A proline sits in the middle of this binding site, a stiff, greasy residue with an aspartate just before it and a lysine two places after. It belongs to CopZ, a copper chaperone from the archaeon *Picrophilus oshimae*, a protein that ferries copper ions inside the cell. The sequence used here may be only one domain of it.

Target, CopZ: MTKMKVTLKVYGMTCDDCVLHVKKGLEQVGKNVKVSIDGNASLEIDDSIDPYKIPSLEVFSGRYKAQVREIKDE

The binder is a nanobody, a single antibody domain that grips with three loops, CDR1 to CDR3. Both chains are numbered sequentially, from the first residue shown.

Starting nanobody: EVQLQASGGGLVQAGGSLRLSCAASRSSDEFLMMGWYRQAPGKQRELVASIFSSGRARYPDSVKGRFAISRDNAENTVYLQMNSLKPEDTAVYYCNTIDLGLQRFWGQGTQVTVSS

In silico complex, binder last:
């Protein structure tokens, strides 16, 4: 009821350790985090969280970059 | 470190209105979350409004249609307009933010009391 599903494109992941780092970073803000080496990622966030600020999180301040692709209200 | 200064609470009769203000020490563009919570005695703190940098607002069903959150980007201030107040709205109201480093900050509470 009070959740949003956010789909992201993530750049800069070149290995399984990279995928794990991005996943752990997103888990700090959301749940049911899925990250794939091909750059597809998704998570569920509380609807009070601004999804367009996710790419500005620390995990995306260096080698990894993210773009919001889709937001679905639940 | 974010400083949040909340004000505007008070005593009002049922059906009345109040406007709360929360001034932040940083730009609203630096927040993952900005909003208002309330806590009544013996109850858990609950979210009553949040606002995105785009201006989009979110509300739980308990206040939807009665409360309106807004922001003044030039003053780094967020407002909560509370209309059609009910005794059940009696609580301490807190403004709250989560910054981009995922740190949560709370303002001091402001008491809202709605009498029958």

The proline is the target's P51. Around it lie a loop, D47 to D50, and a helix with V29, K53 and S56, while L57 and E58 follow close by. In the starting model, the binder's L32 (CDR1) nestles among V29, I49, K53 and L57, F52 (CDR2) covers P51 and its neighbors, and L100 and L102 (CDR3) reach S56, Q28 and L57.

Nothing here is measured: the structures are computed, and the effect of each swap is inferred from how a structure prediction model rates the interface. Each mutant is compared with the parent sequence, the best design so far, and replaces it only if it is predicted to do better.

## S53T and L100I

What if S53 in CDR2 becomes threonine while L100 in CDR3 becomes isoleucine? The double mutant is far less likely to bind, by the model, and the parent sequence stays. In the parent, S53 hydrogen-bonds to the target's D50 through both its backbone and its side chain, and L100 rests against S56. The model finds no reliable docking for the mutant, so neither contact can be traced. Both new side chains branch close to the backbone, which may crowd a tight fit, but the two swaps can't be separated.

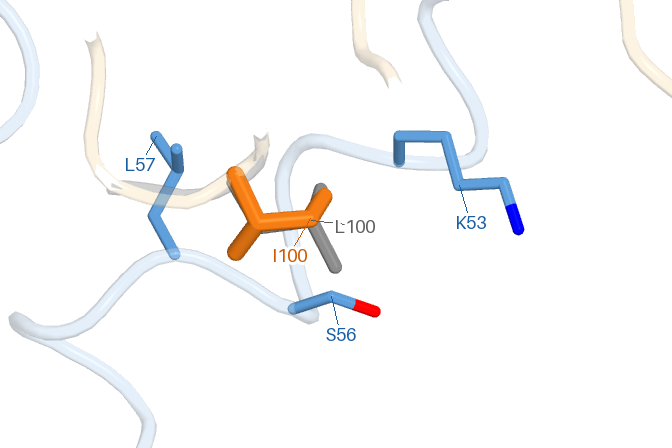
L100I in close-up with the target's K53, S56 and L57; the old side chain is gray, the new one orange and the target blue. These views use one predicted model apiece and draw its polar contacts as dashes; the discussion ignores those that don't recur across predictions.

## D29Y and F31L

Do two changes in CDR1, D29Y and F31L, improve the grip? They are expected to hurt badly, and neither is kept. D29 offers a backbone hydrogen bond to the target's K53, and F31 only grazes that same lysine. With both swapped, no trustworthy pose remains. Tyrosine removes a negative charge close to a positive lysine, which may contribute, though F31L could matter as well.

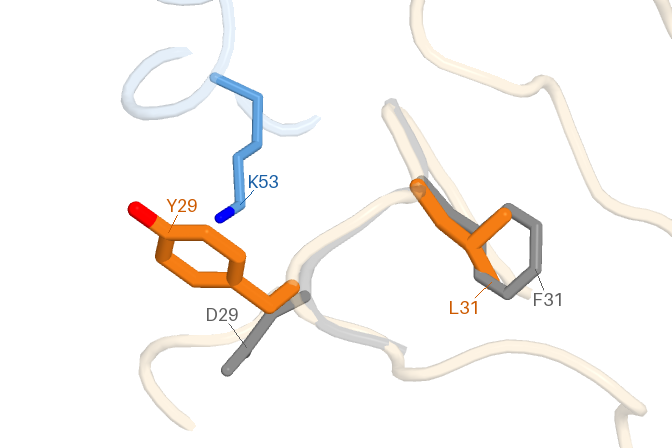
D29Y and F31L in close-up beside the target's K53.

## F52Y and R58K

Can CDR2 take tyrosine for F52 and lysine for R58? Predicted binding is stronger, and both swaps are carried forward. F52 lies against M4, S48, I49, D50 and P51. Y52 gives up M4 and S48, but packs on D47 and makes a side-chain hydrogen bond to that residue's backbone. R58 has salt bridges with D47 and D73, whereas K58 merely packs on D47. The gain may come from tyrosine pairing a ring with a polar hydroxyl, but the swaps arrive together and the credit stays shared.

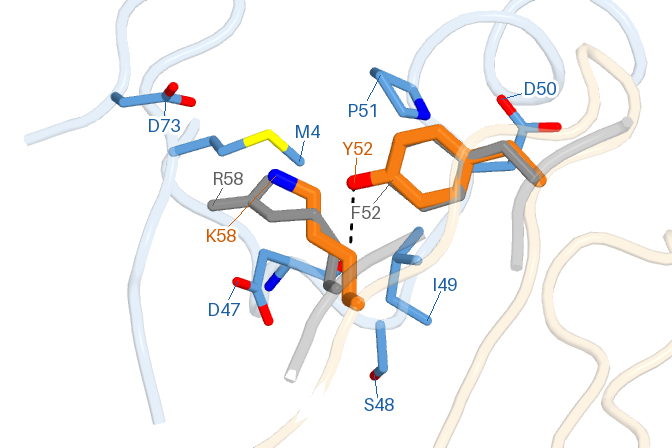
F52Y and R58K in close-up with the target's M4, D47, S48, I49, D50, P51 and D73.

## L32G and S50R

What do L32G in CDR1 and S50R in CDR2 do together? The mutant is expected to be a much weaker binder, so the parent sequence, now with Y52 and K58, is unchanged. L32 packs on V29, I49, K53 and L57 and shares a backbone hydrogen bond with D50; G32 keeps only faint contact with D50 and K53. R50 does gain a salt bridge with D47, where S50 had only touched S48. The whole pose shifts, Y52 leaves I49, and L102 leaves Q28. One added charge pair probably can't repay the lost greasy contact.

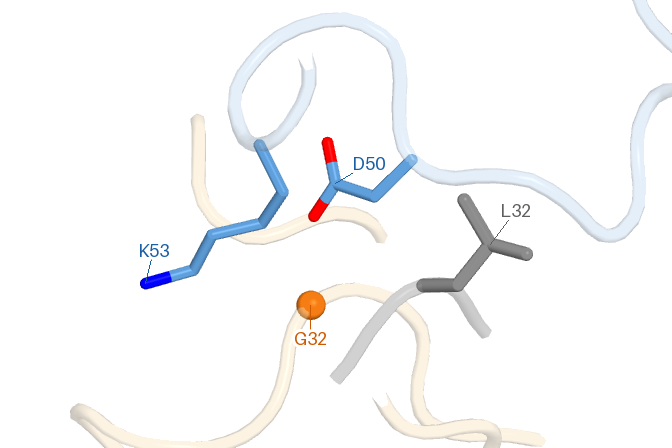
L32G in close-up with the target's D50 and K53, the old binder laid onto the new pose.

## S50T and Y52E

How does CDR2 cope with S50T and Y52E? Predicted affinity drops sharply, and both swaps are discarded. In the parent sequence, S50 packs on S48, while Y52 covers I49, D50 and P51 and hydrogen-bonds to the backbone of D47. None of this can be confirmed in the mutant, which has no dependable pose. Glutamate puts a negative charge near two aspartates, D47 and D50, and repulsion is a likely part of the trouble. S50T is the gentler change, but it isn't tested alone.

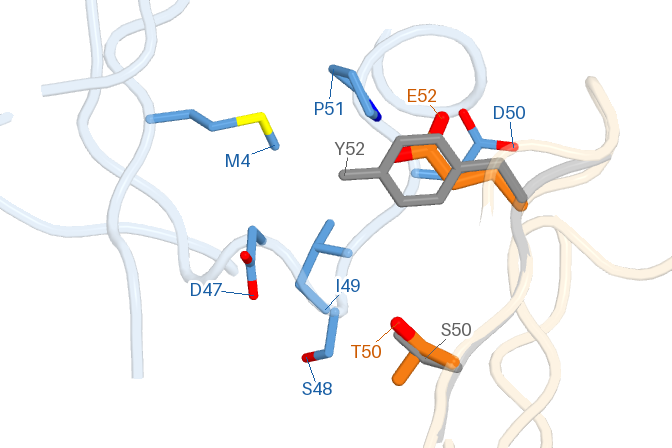
Y52E and S50T, laid onto the earlier design's pose, near the target's M4, D47, S48, I49, D50 and P51.

## L100A

Does CDR3 need the full side chain of L100, or will alanine do? By the model, L100A is far less likely to bind, and leucine stays. L100 packs on S56, and the model can't place the alanine mutant with any certainty. Alanine has less greasy surface to offer, which may matter. Still, a single contact seems a thin explanation for so large a fall.

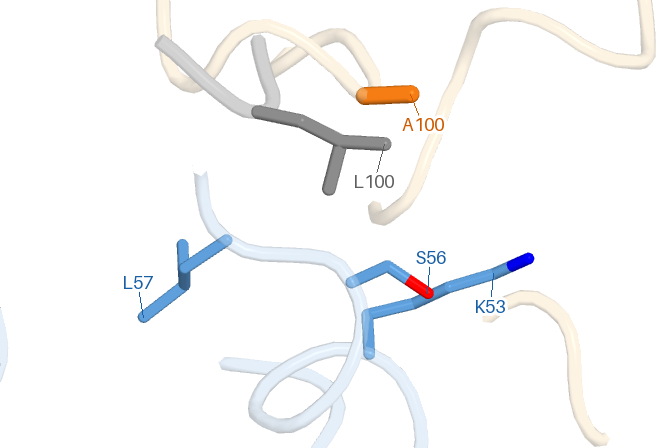
L100A, laid onto the earlier design's pose, near the target's K53, S56 and L57.

## L32F

Would a larger greasy side chain serve better at position 32? L32F is expected to hurt a great deal, and it is dropped. L32 already touches V29, I49, K53 and L57, with its backbone bonded to D50. The phenylalanine mutant yields no convincing docked structure. The swap stays hydrophobic, so size is the likelier problem: a rigid ring may not fit where leucine does.

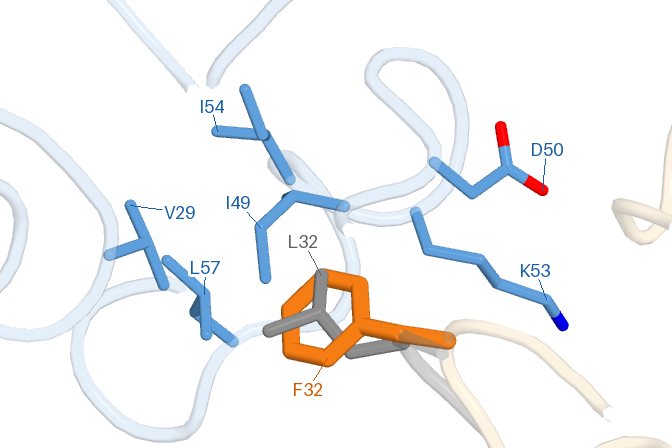
L32F in close-up with the target's V29, I49, D50, K53, I54 and L57.

## Y52I

Can isoleucine stand in for the tyrosine at 52? Predicted binding is weaker, plainly though not drastically, and Y52 remains. I52 still packs on D50 and P51, but it loses I49, D47 and the hydrogen bond to D47's backbone. Isoleucine has no polar group in its side chain to make that bond, a reasonable explanation for the decline.

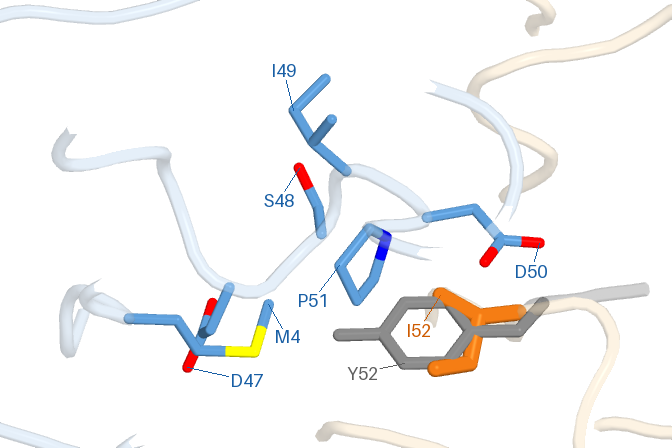
Y52I in close-up with the target's M4, D47, S48, I49, D50 and P51.

## K58Y and G101T

What if K58 in CDR2 becomes tyrosine and G101 in CDR3 becomes threonine? The pair is expected to make a far weaker binder, and the parent sequence holds. K58 packs on D47, and G101 comes only just within reach of E58. The mutant's pose is too uncertain to read. Replacing lysine removes a positive charge beside an aspartate, which may hurt, but the share due to G101T is unknown.

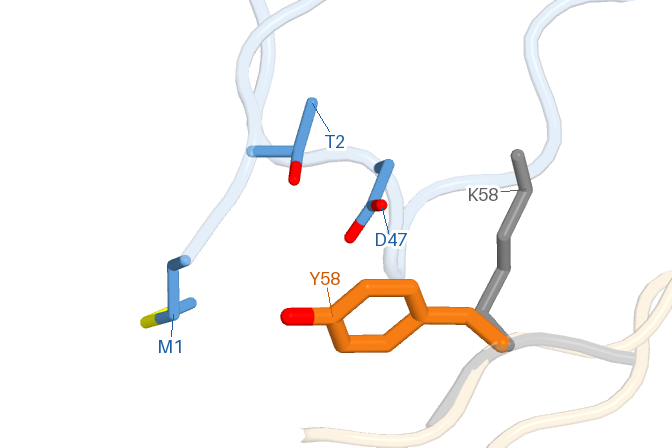
K58Y, laid onto the earlier design's pose, near the target's M1, T2 and D47.

## L32W and Y52Q

How do tryptophan at 32 and glutamine at 52 fare together? Predicted affinity decreases greatly, and neither swap is adopted. L32 fills the greasy patch around I49 and L57, while Y52 covers I49, D50 and P51. Once both change, the model commits to no pose. Tryptophan is bulkier still than phenylalanine, and glutamine lacks tyrosine's ring, so either could be at fault.

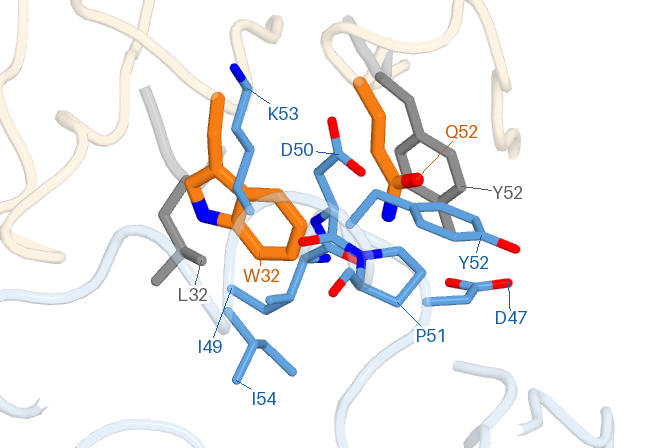
L32W and Y52Q, laid onto the earlier design's pose, near the target's D47, I49, D50, P51, Y52, K53 and I54.

## Y52W

Is any large aromatic side chain good enough at 52? Y52W, tested alone, is much less likely to bind, by the model, and tyrosine keeps its place. The parent's contacts with D47, I49, D50 and P51 have no reliable counterpart in the mutant. Tryptophan keeps the aromatic character but is larger, so the space here may be limited.

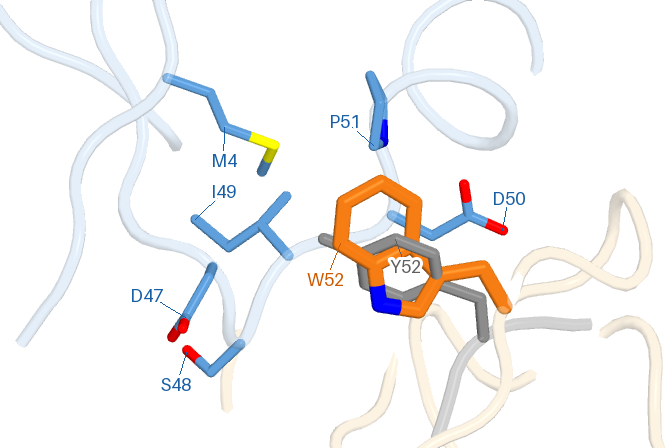
Y52W in close-up with the target's M4, D47, S48, I49, D50 and P51.

## L32I

What does L32I, a change of shape at almost constant size, do in CDR1? It is expected to help, and isoleucine joins the parent sequence. I32 keeps I49, K53, L57 and the backbone bond with D50, trading V29 for I54. Nearby, the binder's M33 now packs on I49. The swap preserves the greasy character, but such small changes in contact don't really explain the gain.

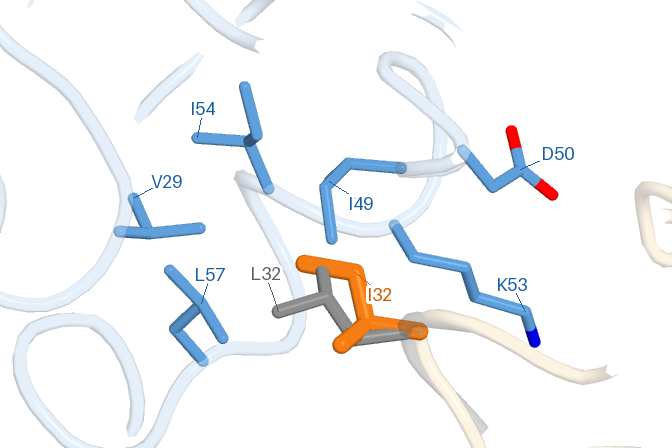
L32I in close-up with the target's V29, I49, D50, K53, I54 and L57.

## I32F and L100R

With I32 in place, what follows from I32F and L100R? Predicted binding is far weaker, and both are rejected. In this parent, I32 packs on I49, K53, I54 and L57, while L100 touches S56 and shares a backbone hydrogen bond with E58. The mutant shows no pose worth trusting. Phenylalanine is again bulkier, and arginine brings a charge in place of a greasy side chain; which does more harm is unclear.

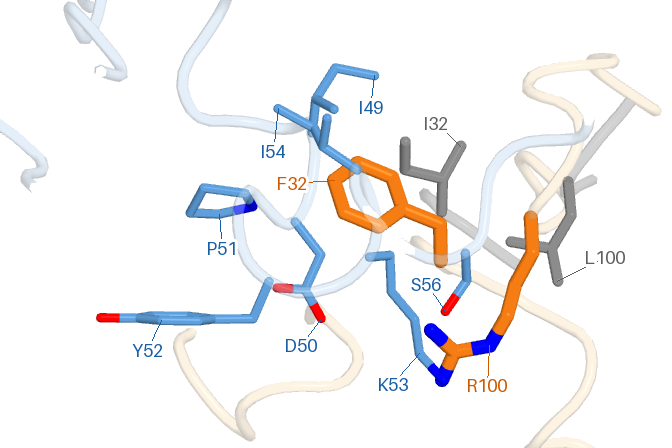
I32F and L100R, laid onto the earlier design's pose, near the target's I49, D50, P51, Y52, K53, I54 and S56.

## L100T

Can position 100 hold a small, partly polar side chain? With L100T, predicted affinity is essentially unchanged, so the parent sequence stands with its leucine. T100 still packs on S56 and keeps the backbone bond with E58; only I32's contact with I54 disappears. The preserved contacts fit the even result, though they don't show why alanine fares so badly in an earlier parent.

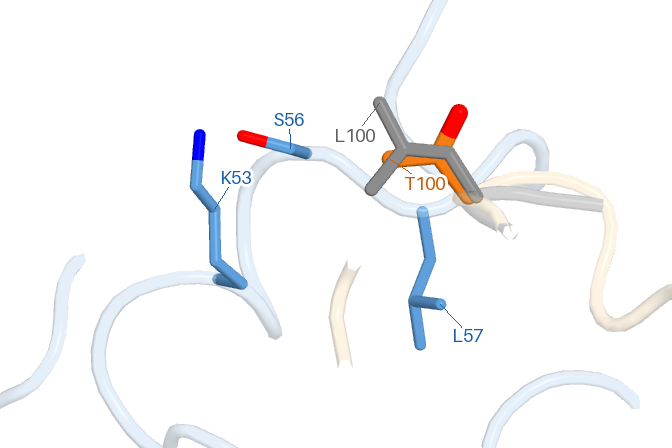
L100T in close-up with the target's K53, S56 and L57.

## F31D and I32E

Could acidic side chains work in CDR1, as F31D and I32E? They are expected to hurt severely, and neither is retained. F31 hardly meets K53, but I32 sits against I49, I54 and L57. The model offers no firm pose for the mutant. A charged glutamate is poorly suited to greasy neighbors, a likely reason, though F31D may add to the damage.

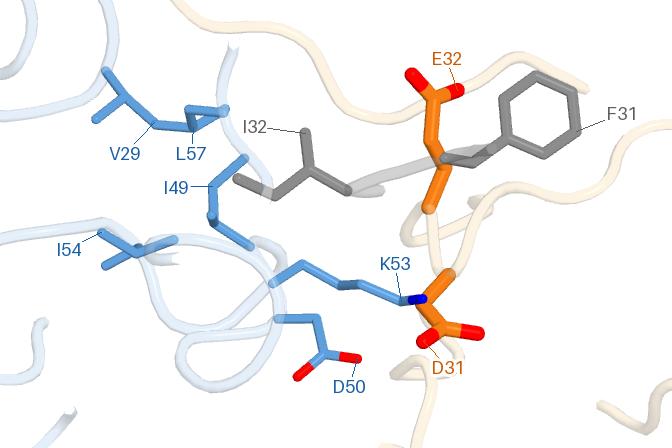
I32E and F31D, laid onto the earlier design's pose, near the target's V29, I49, D50, K53, I54 and L57.

## G101K and L102V

What do G101K and L102V bring to CDR3? The mutant is more likely to bind, by the model, and both swaps enter the parent sequence. G101 has almost no contact with E58, whereas K101 packs on it. V102 keeps Q28 and V29 but lets go of L57, and I32 loses I54. A positive lysine beside a negative glutamate is a plausible source of the gain, although no salt bridge is modelled and L102V may contribute.

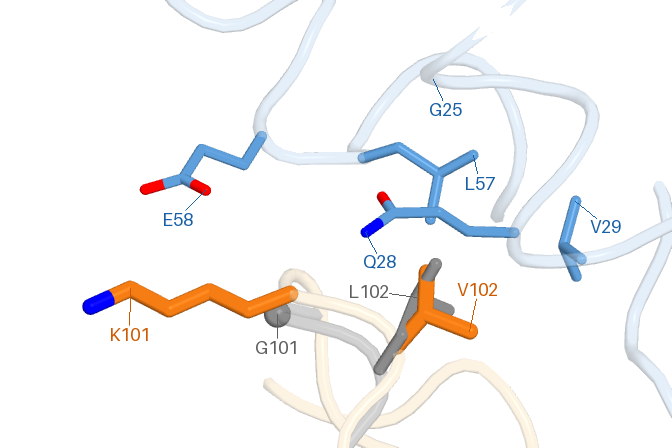
L102V and G101K in close-up with the target's G25, Q28, V29, L57 and E58.

## L100Y

Does a big aromatic side chain suit position 100? L100Y is expected to be a far weaker binder, and leucine remains. L100 packs on S56 and bonds to E58 through its backbone, and neither contact can be placed with confidence in the mutant. Tyrosine's extra bulk may be too much for this spot.

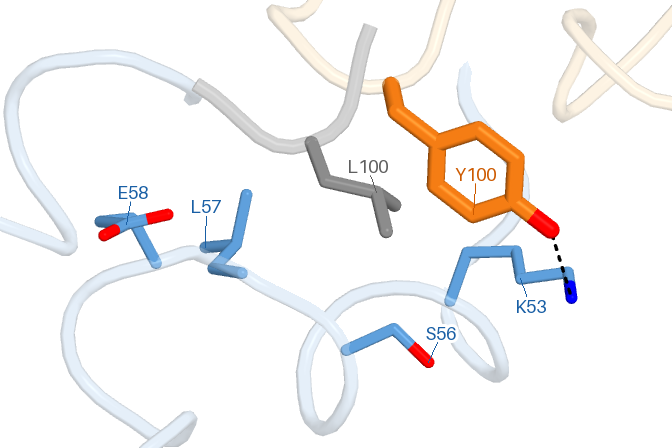
L100Y in close-up with the target's K53, S56, L57 and E58.

## I32L and V102I

What if I32 returns to leucine while V102 becomes isoleucine? Predicted binding is weaker, and the parent sequence is kept. On paper the contacts grow: L32 regains V29, and I102 adds L57. Elsewhere, M33 loses I49 and L100 loses its backbone bond with E58. Those losses may outweigh the gains, but the two swaps can't be judged separately.

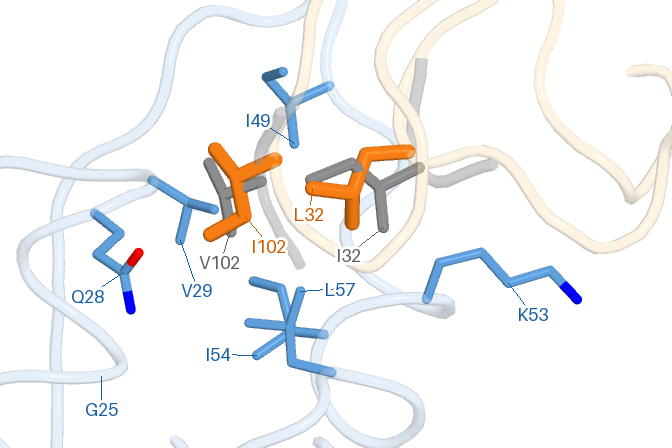
I32L and V102I in close-up with the target's G25, Q28, V29, I49, K53, I54 and L57.

## The best design and what this target wants

The overall best is the parent sequence left standing, with L32I, F52Y, R58K, G101K and L102V. By the model, it is far more likely to bind than the starting nanobody.

Best design: EVQLQASGGGLVQAGGSLRLSCAASRSSDEFIMMGWYRQAPGKQRELVASIYSSGRAKYPDSVKGRFAISRDNAENTVYLQMNSLKPEDTAVYYCNTIDLKVQRFWGQGTQVTVSS

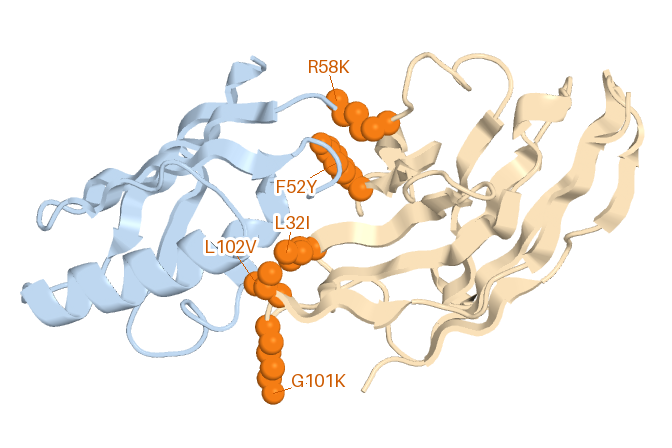
The whole final complex, with the target pale blue, the binder pale orange and the side chains that differ from the start shown as orange spheres.

The predictions favor a compact, branched, greasy side chain at position 32, set against I49, K53 and L57. Isoleucine beats leucine there; phenylalanine fails alone, and glycine, tryptophan and glutamate fail in pairs.

At 52 they favor tyrosine, which covers I49, D50 and P51 and hydrogen-bonds to D47's backbone. Isoleucine is weaker and tryptophan much weaker, while glutamate and glutamine fail alongside other swaps.

Position 100 accepts leucine or threonine against S56, but not alanine or tyrosine. Lysine at 58 and 101 places positive charge near D47 and E58, and valine at 102 sits well on Q28 and V29, though each of these arrived with another swap. S53 and D29, which hydrogen-bond to D50 and K53, are best left alone, since the only mutants to change them do badly, again in pairs.

What the predictions advise against is extra bulk at 32, 52 or 100, and, more tentatively, acidic side chains near D47 and D50.